Biochemist: The target is an ArsR-family DNA-binding transcriptional regulator from Micrococcales, possibly just one domain.

Target sequence: MLIIASRVDVMNRLGRAMSDPTRSRILLTLLEAPAHPAELAEALGLTRSNVSNHLACLRDCGIAVAIPEGRQTRYEIADPHLSRALTALVDTTLAVNEDAPCLDPACSVPGCCETGAGA

Starting 94-residue minibinder: ENEFEDKDGNIITAYYEPEPSEYNNIIVMSFEIEKDGKEYFMAFEYDKKTDTLSLIEADDGLDMPVVFAKLLDSQFEKYKDEPAVKALKKYFLN

Predicted starting complex, target first:
């Protein structure tokens, strides 16, 4: 039996992994070069506990691989295809209407325009 | 996260989430340690599917088995039977 839902689940996991702003900053840093957790924390102004949690998520999702190096672990993007996909994503130009920000009150997309305040 | 001060005046904060998210099979255990005015960090990940513990990082200058023993006697007592905590104990016993 072919299970199409497993491919959708893979796409959802990748999307969720990339949707967090902090995790995205970590991913972009890893796209430039492999790094240790302490280097990521210092470069991005994040706590080492926060970085560790995000890296675990990236590893569990299959986006990053962990390479043991003594008392440290070096992380890198898992696959050259993924590196190319991430590069293409960040090179994407979004044409946005500055007069109609994503916070449209008429927007019915769940979670898209729910920042509170109504402003 | 749980902060405690041991009898030697060291301040230890443990970050342990025994219930991972629905998309995570990994439990991260991290520890911030202040000893003699210096800050140290160590972190481990536990993979529930493979029952495997891996080091994320550990700063030099810590006697990790001693720090972990103090954590088990205090903040982690209620978690002592958790597979992740058992894996940590095994790791420090070599």
């Amino acid at each position: 039996m072919l299970i199409i839902a497993s491919r959708v689940d893979v796409m959802n996991r990748l999307g969720r992994a990339m949707s967090d702003p902090t995790r995205s900053r970590i991913l972009l840093t890893l796209l430039e070069a492999p790094a240790h957790p302490a280097e990521l924390a210092e470069a991005l102004g994040l706590t080492r506990s926060n970085v560790s949690n995000h890296l675990a998520c990236l590893r569990d999702c299959g986006i990053a691989v962990a390479i043991p190096e003594g008392r440290q672990t070096r992380y890198e993007i898992a696959d050259p295809h993924l590196s190319r996909a991430l590069t293409a994503l960040v090179d994407t130009t979004l044409a946005v209407n500055e007069d109609a920000p994503c916070l449209d009150p008429a927007c019915s997309v769940p979670g898209c325009c729910e920042t509170g305040a109504g402003a | 996260e749980n902060e405690f001060e041991d009898k030697d005046g060291n301040i230890i904060t443990a970050y342990y989430e025994p219930e991972p998210s629905e998309y995570n099979n990994i439990i991260v255990m991290s520890f911030e340690i202040e000893k003699d005015g210096k800050e140290y960090f160590m972190a481990f990940e536990y993979d529930k599917k493979t029952d495997t513990l891996s080091l994320i990082e550990a700063d030099d200058g810590l006697d990790m088995p001693v720090v972990f023993a103090k954590l088990l006697d205090s903040q982690f007592e209620k978690y002592k039977d958790e597979p992740a905590v058992k894996a940590l104990k095994k790791y420090f016993l070599n």

Where is the site?

Structural biologist: It spans target helices bearing R16, R48, S52, R59 and D60, plus a loop and strand around R71 and T73. All structures and binding outcomes here are computed rather than measured. Each step makes replacements in the parent sequence, meaning the best binder so far.

Biochemist: Does the S30N/E45D variant bind more tightly than the starting design?

Structural biologist: Yes, it is predicted to, and both replacements carry forward. N30 trades a hydrogen bond to target S49 for bonds to S52 and N53, plausibly through its longer reach. D45 keeps the salt bridge to target R59.

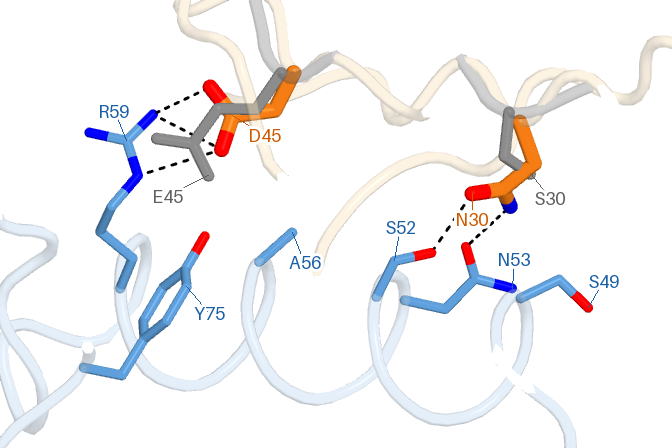
S30N/E45D near target S49, S52, N53 and R59, with old side chains gray, new ones orange and target residues blue. The close-ups each come from a single predicted structure, whose polar contacts are dashed; a bond that most other predictions lack is treated as absent in the text.

Biochemist: Does E22L/N24P make the association less stable?

Structural biologist: Yes, predicted stability falls. Uncharged leucine cannot keep E22's salt bridges to target R16 and R23, a possible cause. Proline, like asparagine, only grazes target D60.

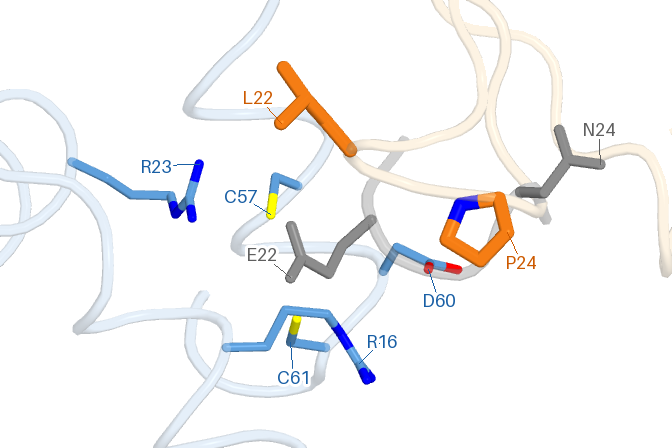
E22L/N24P near target R16, R23 and D60.

Biochemist: How would you describe the impact of E22D/N25L?

Structural biologist: Strongly negative, the predictions say. It shortens the acid reaching target R16 and R23 and removes an amide bonded to target D60. No reliable complex emerges, so the cause is uncertain.

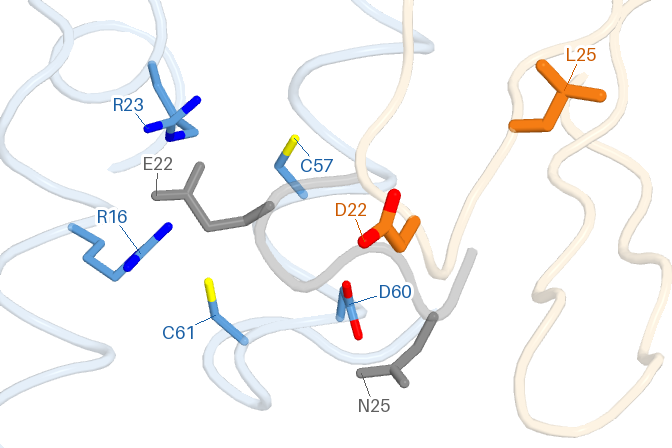
E22D/N25L laid onto the parent's pose, near target R16, R23 and D60.

Biochemist: Does Y23N/N30S compromise binding?

Structural biologist: Yes, severely in the model. N23 loses the ring that lies against target R13 and R16, while S30 bonds to target S49 instead of S52 and N53. Either loss could matter.

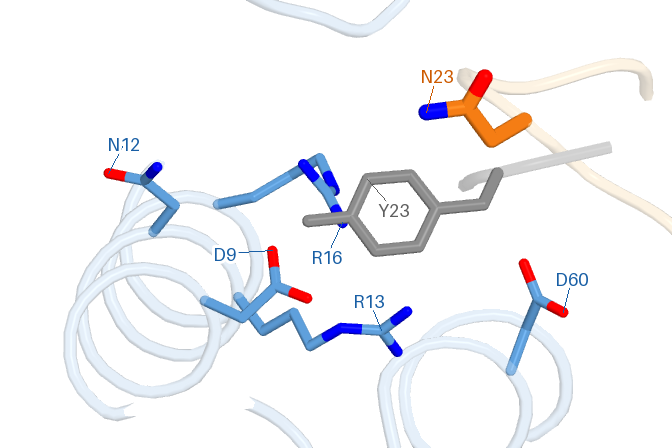
Y23N near target R13, R16 and D60.

Biochemist: What would you anticipate from E19F/Y23F?

Structural biologist: A predicted improvement, so both join the parent sequence. F19 rests against target N53, which glutamate hardly reaches. F23 keeps tyrosine's contacts and adds packing against target D60 and C61. Broader packing probably helps, though neither ring is tested alone.

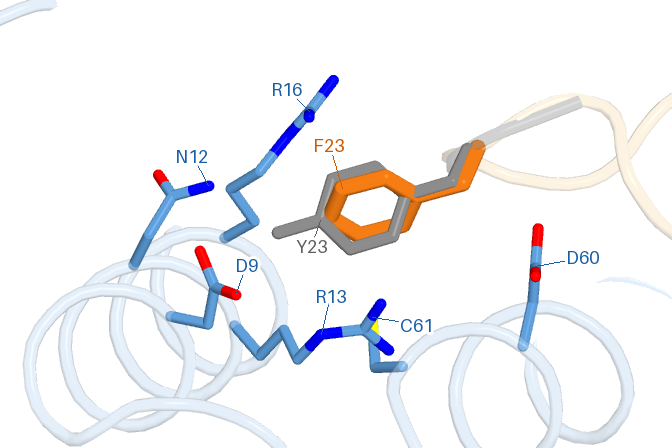
Y23F near target R13, R16, D60 and C61.

Biochemist: Does the I11E/I56V variant bind more tightly than the parent sequence?

Structural biologist: No, less tightly, as modelled. Position 11 has no lasting target contact either way. V56 keeps backbone pairing with target T73 but loses packing against P37 and S52, suggesting that isoleucine's extra carbon fills useful space.

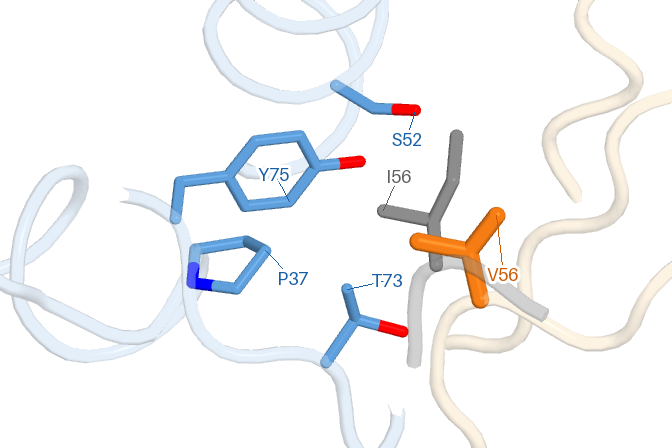
I56V near target P37, S52 and T73.

Biochemist: Does I26N/E57Y destabilize the association?

Structural biologist: Yes, predicted stability drops sharply. In the parent, I26 lies against target R59 and D60, and E57 pairs with target R48. Losing hydrophobic bulk or charge could hurt, but there is no trustworthy pose to inspect.

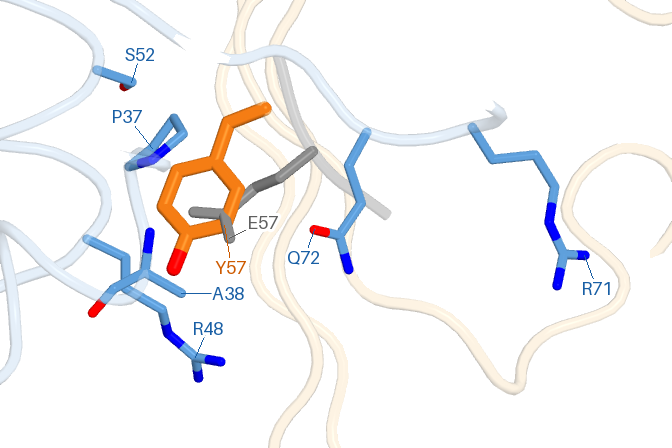
E57Y near target P37 and R48.

Biochemist: What is the impact of V28L/L55H?

Structural biologist: Negative, by prediction. L28 adds target N53 to its contact with S52, and H55 swaps a backbone bond to target T73 for a bond to G70's backbone. Binder N25 and I26 each lose a contact with target D60, perhaps outweighing the gains.

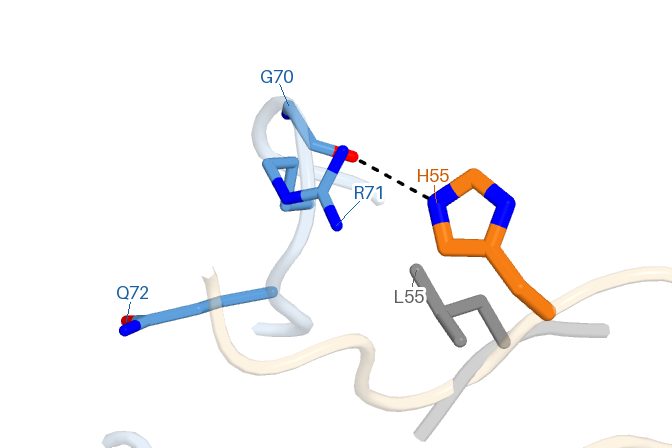
L55H near target G70 and R71.

Biochemist: Does F19Y/N24E compromise binding?

Structural biologist: No, predicted binding matches the parent sequence, which stays. Either ring meets target N53, and position 24 bonds to target D60 through its backbone, which may explain the tolerance.

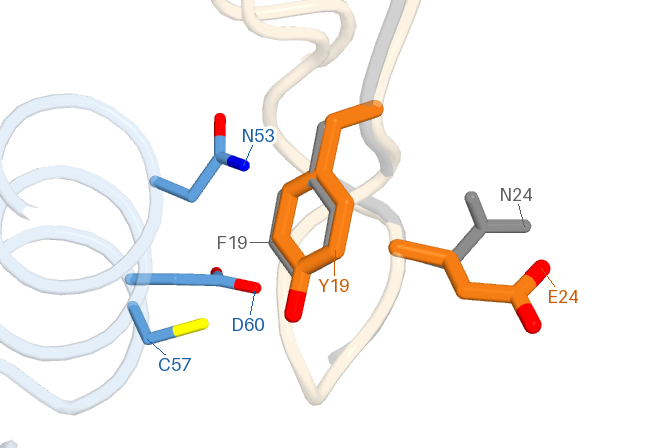
F19Y/N24E near target N53 and D60.

Biochemist: What would you expect from E32M/I56S?

Structural biologist: A decline in predicted binding. Position 32 only skims target S49 either way. S56 keeps backbone pairing with target T73 and gains hydrogen bonds to T73 and Y75, but loses packing against target P37 and S52. Valine loses that packing too, so isoleucine's bulk probably matters.

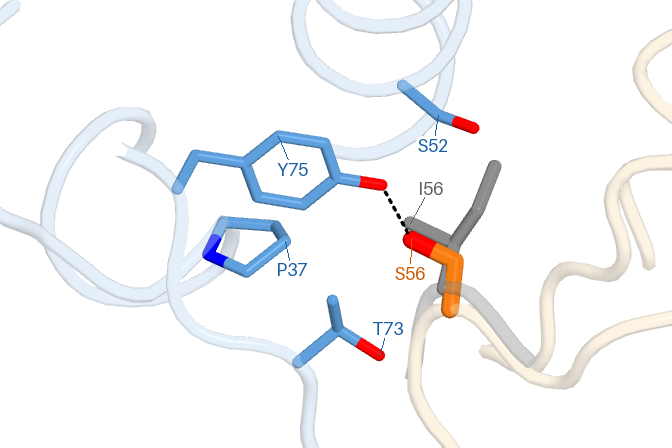
I56S near target P37, S52, T73 and Y75.

Biochemist: Does the N24G variant bind more tightly?

Structural biologist: Yes, computed binding is tighter, and it carries forward. The backbone bond to target D60 persists while neighbors adjust: I26 gains its own, and F23 exchanges target R13 for C57. E22 trades its salt bridge with target R16 for a backbone bond. Glycine's flexibility may let this loop settle better.

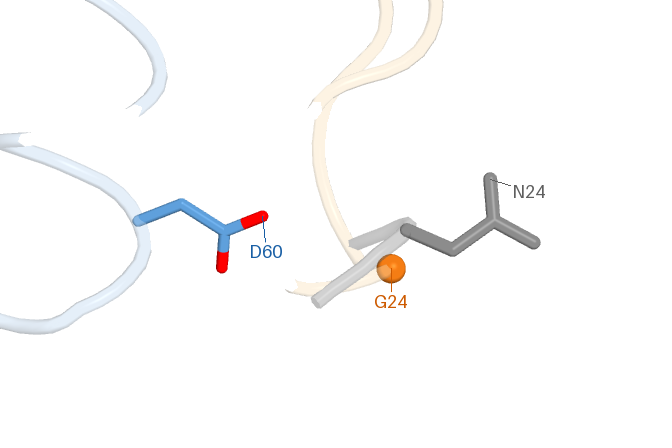
N24G near target D60.

Biochemist: Does S21E/D45A make the association less stable?

Structural biologist: Yes, far less stable in the prediction. E21 loses serine's hydrogen bond to target D60, an acid that may repel it. A45 cannot form the salt bridge to target R59, and binder F23 and G24 also lose contacts with target D60.

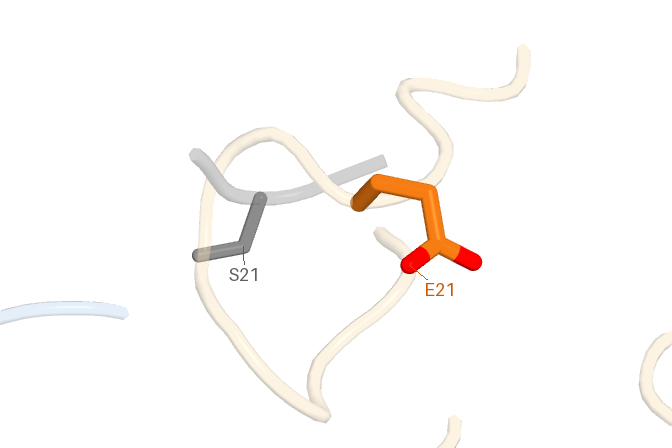
S21E, with the old binder laid onto the new pose and no target residue close enough to draw.

Biochemist: How would you describe the effect of E22Y/D60Y?

Structural biologist: Negative, the computation suggests. Binder E22 and D60 form salt bridges with target R23 and R71, respectively. The tyrosines offer only packing, against target C57 and R71, apparently a poor substitute for charge pairing.

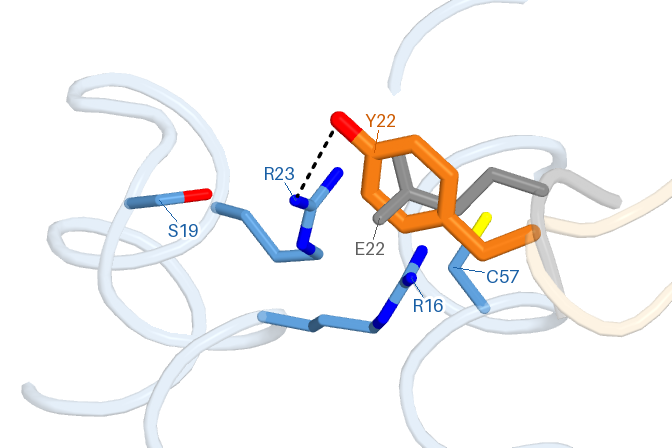
E22Y near target R16, R23 and C57.

Biochemist: Does S54T compromise binding?

Structural biologist: Yes, modelled binding weakens. Threonine hydrogen-bonds to target R59, which serine only brushes. However, binder L55 loses its backbone bond to target T73, and I56 its packing against target P37 and S52. The added branch may disturb this strand's fit.

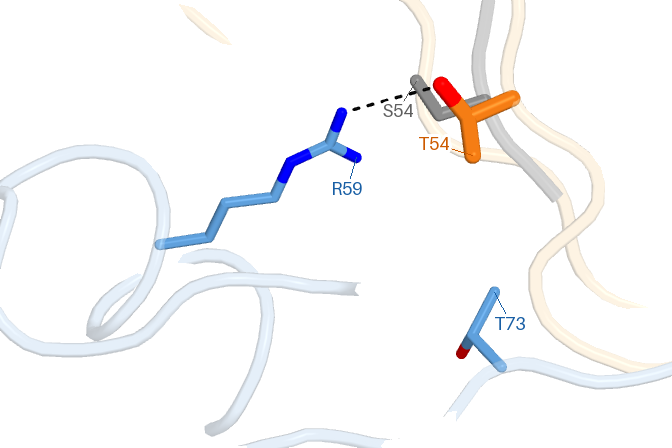
S54T near target R59 and T73.

Biochemist: What would you anticipate from F41N/D45W?

Structural biologist: A large predicted decline. It removes a ring lying against target R48 and S49, and puts a bulky neutral group in place of target R59's acidic partner. Both could hurt, but no dependable pose shows how.

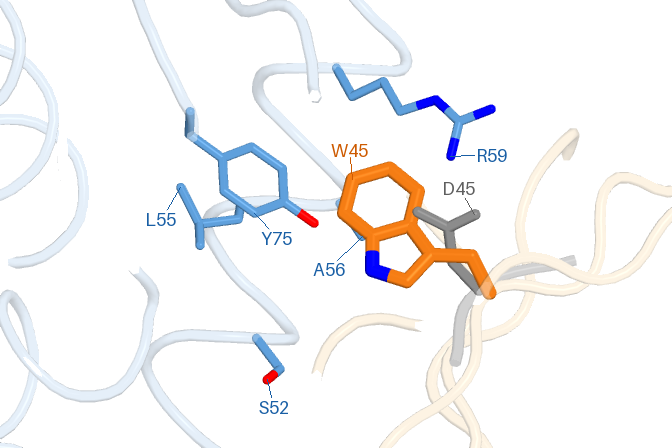
D45W near target S52, A56 and R59.

Biochemist: Does the E32D variant bind more tightly?

Structural biologist: No, about as tightly by prediction, so the parent sequence stays. Glutamate scarcely reaches target S49 and aspartate makes no lasting contact, so there seems little to lose.

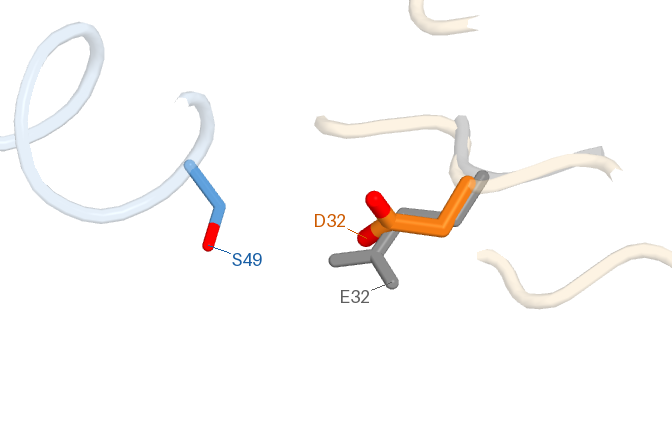
E32D near target S49.

Biochemist: Does I26L/D45H destabilize the association?

Structural biologist: Yes, computed stability declines. L26 adds packing against target A56 but loses its backbone bond to target D60. H45 hydrogen-bonds to target S52 and touches A56, which may not repay the lost salt bridge to target R59.

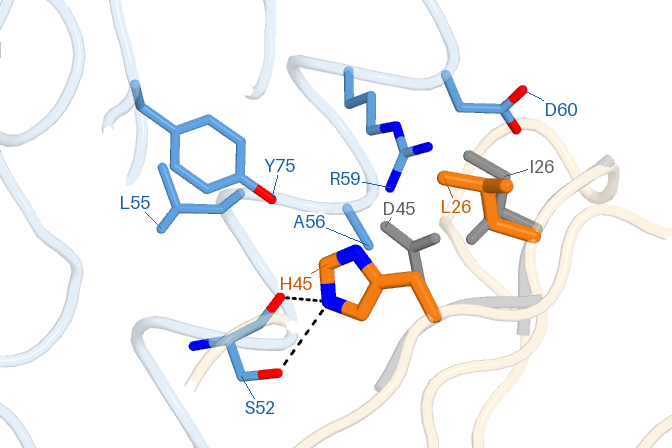
I26L/D45H near target S52, A56, R59 and D60.

Biochemist: What is the impact of V67I?

Structural biologist: Negligible in the model, and valine stays. Neither side chain at this helix position makes steady contact with the target.

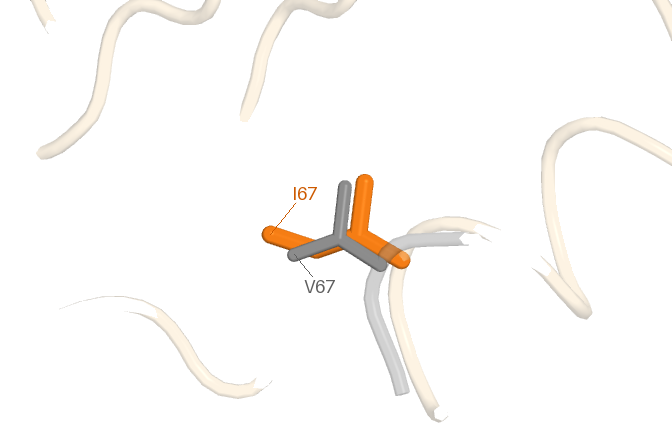
V67I, with no target residue close enough to draw.

Biochemist: Which design comes out best overall?

Structural biologist: The one carrying E19F/Y23F/N24G/S30N/E45D. It is predicted to bind far better than the start, with a confidently modelled interface.

Final sequence: ENEFEDKDGNIITAYYEPFPSEFGNIIVMNFEIEKDGKEYFMAFDYDKKTDTLSLIEADDGLDMPVVFAKLLDSQFEKYKDEPAVKALKKYFLN

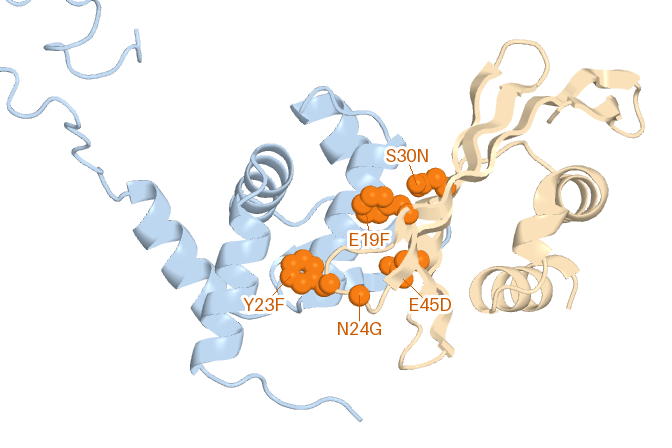
The final complex, with the target pale blue, the binder pale orange and side chains that differ from the start as orange spheres.

Biochemist: What does this target want from a binder?

Structural biologist: The predictions favor acids facing its arginines: binder E22 at target R23, D45 at R59, E57 and D59 at R48, and binder D60 at R71. They also favor aromatic rings at binder positions 19, 23 and 41, hydrophobic I26 and V28, and an amide at 30 reaching target N53. Around target D60, they prefer a hydrogen-bonding loop with small S21, flexible G24 and polar N25. Binder residues 55 to 58 should keep their backbone bonds to target R71 and T73, with isoleucine at 56 packing against target P37 and S52.

They disfavor removing those acids, shrinking binder I56 or placing threonine at 54, even when a new hydrogen bond appears. Most replacements come in pairs, so the individual preferences are clearest for glycine at 24 and serine at 54.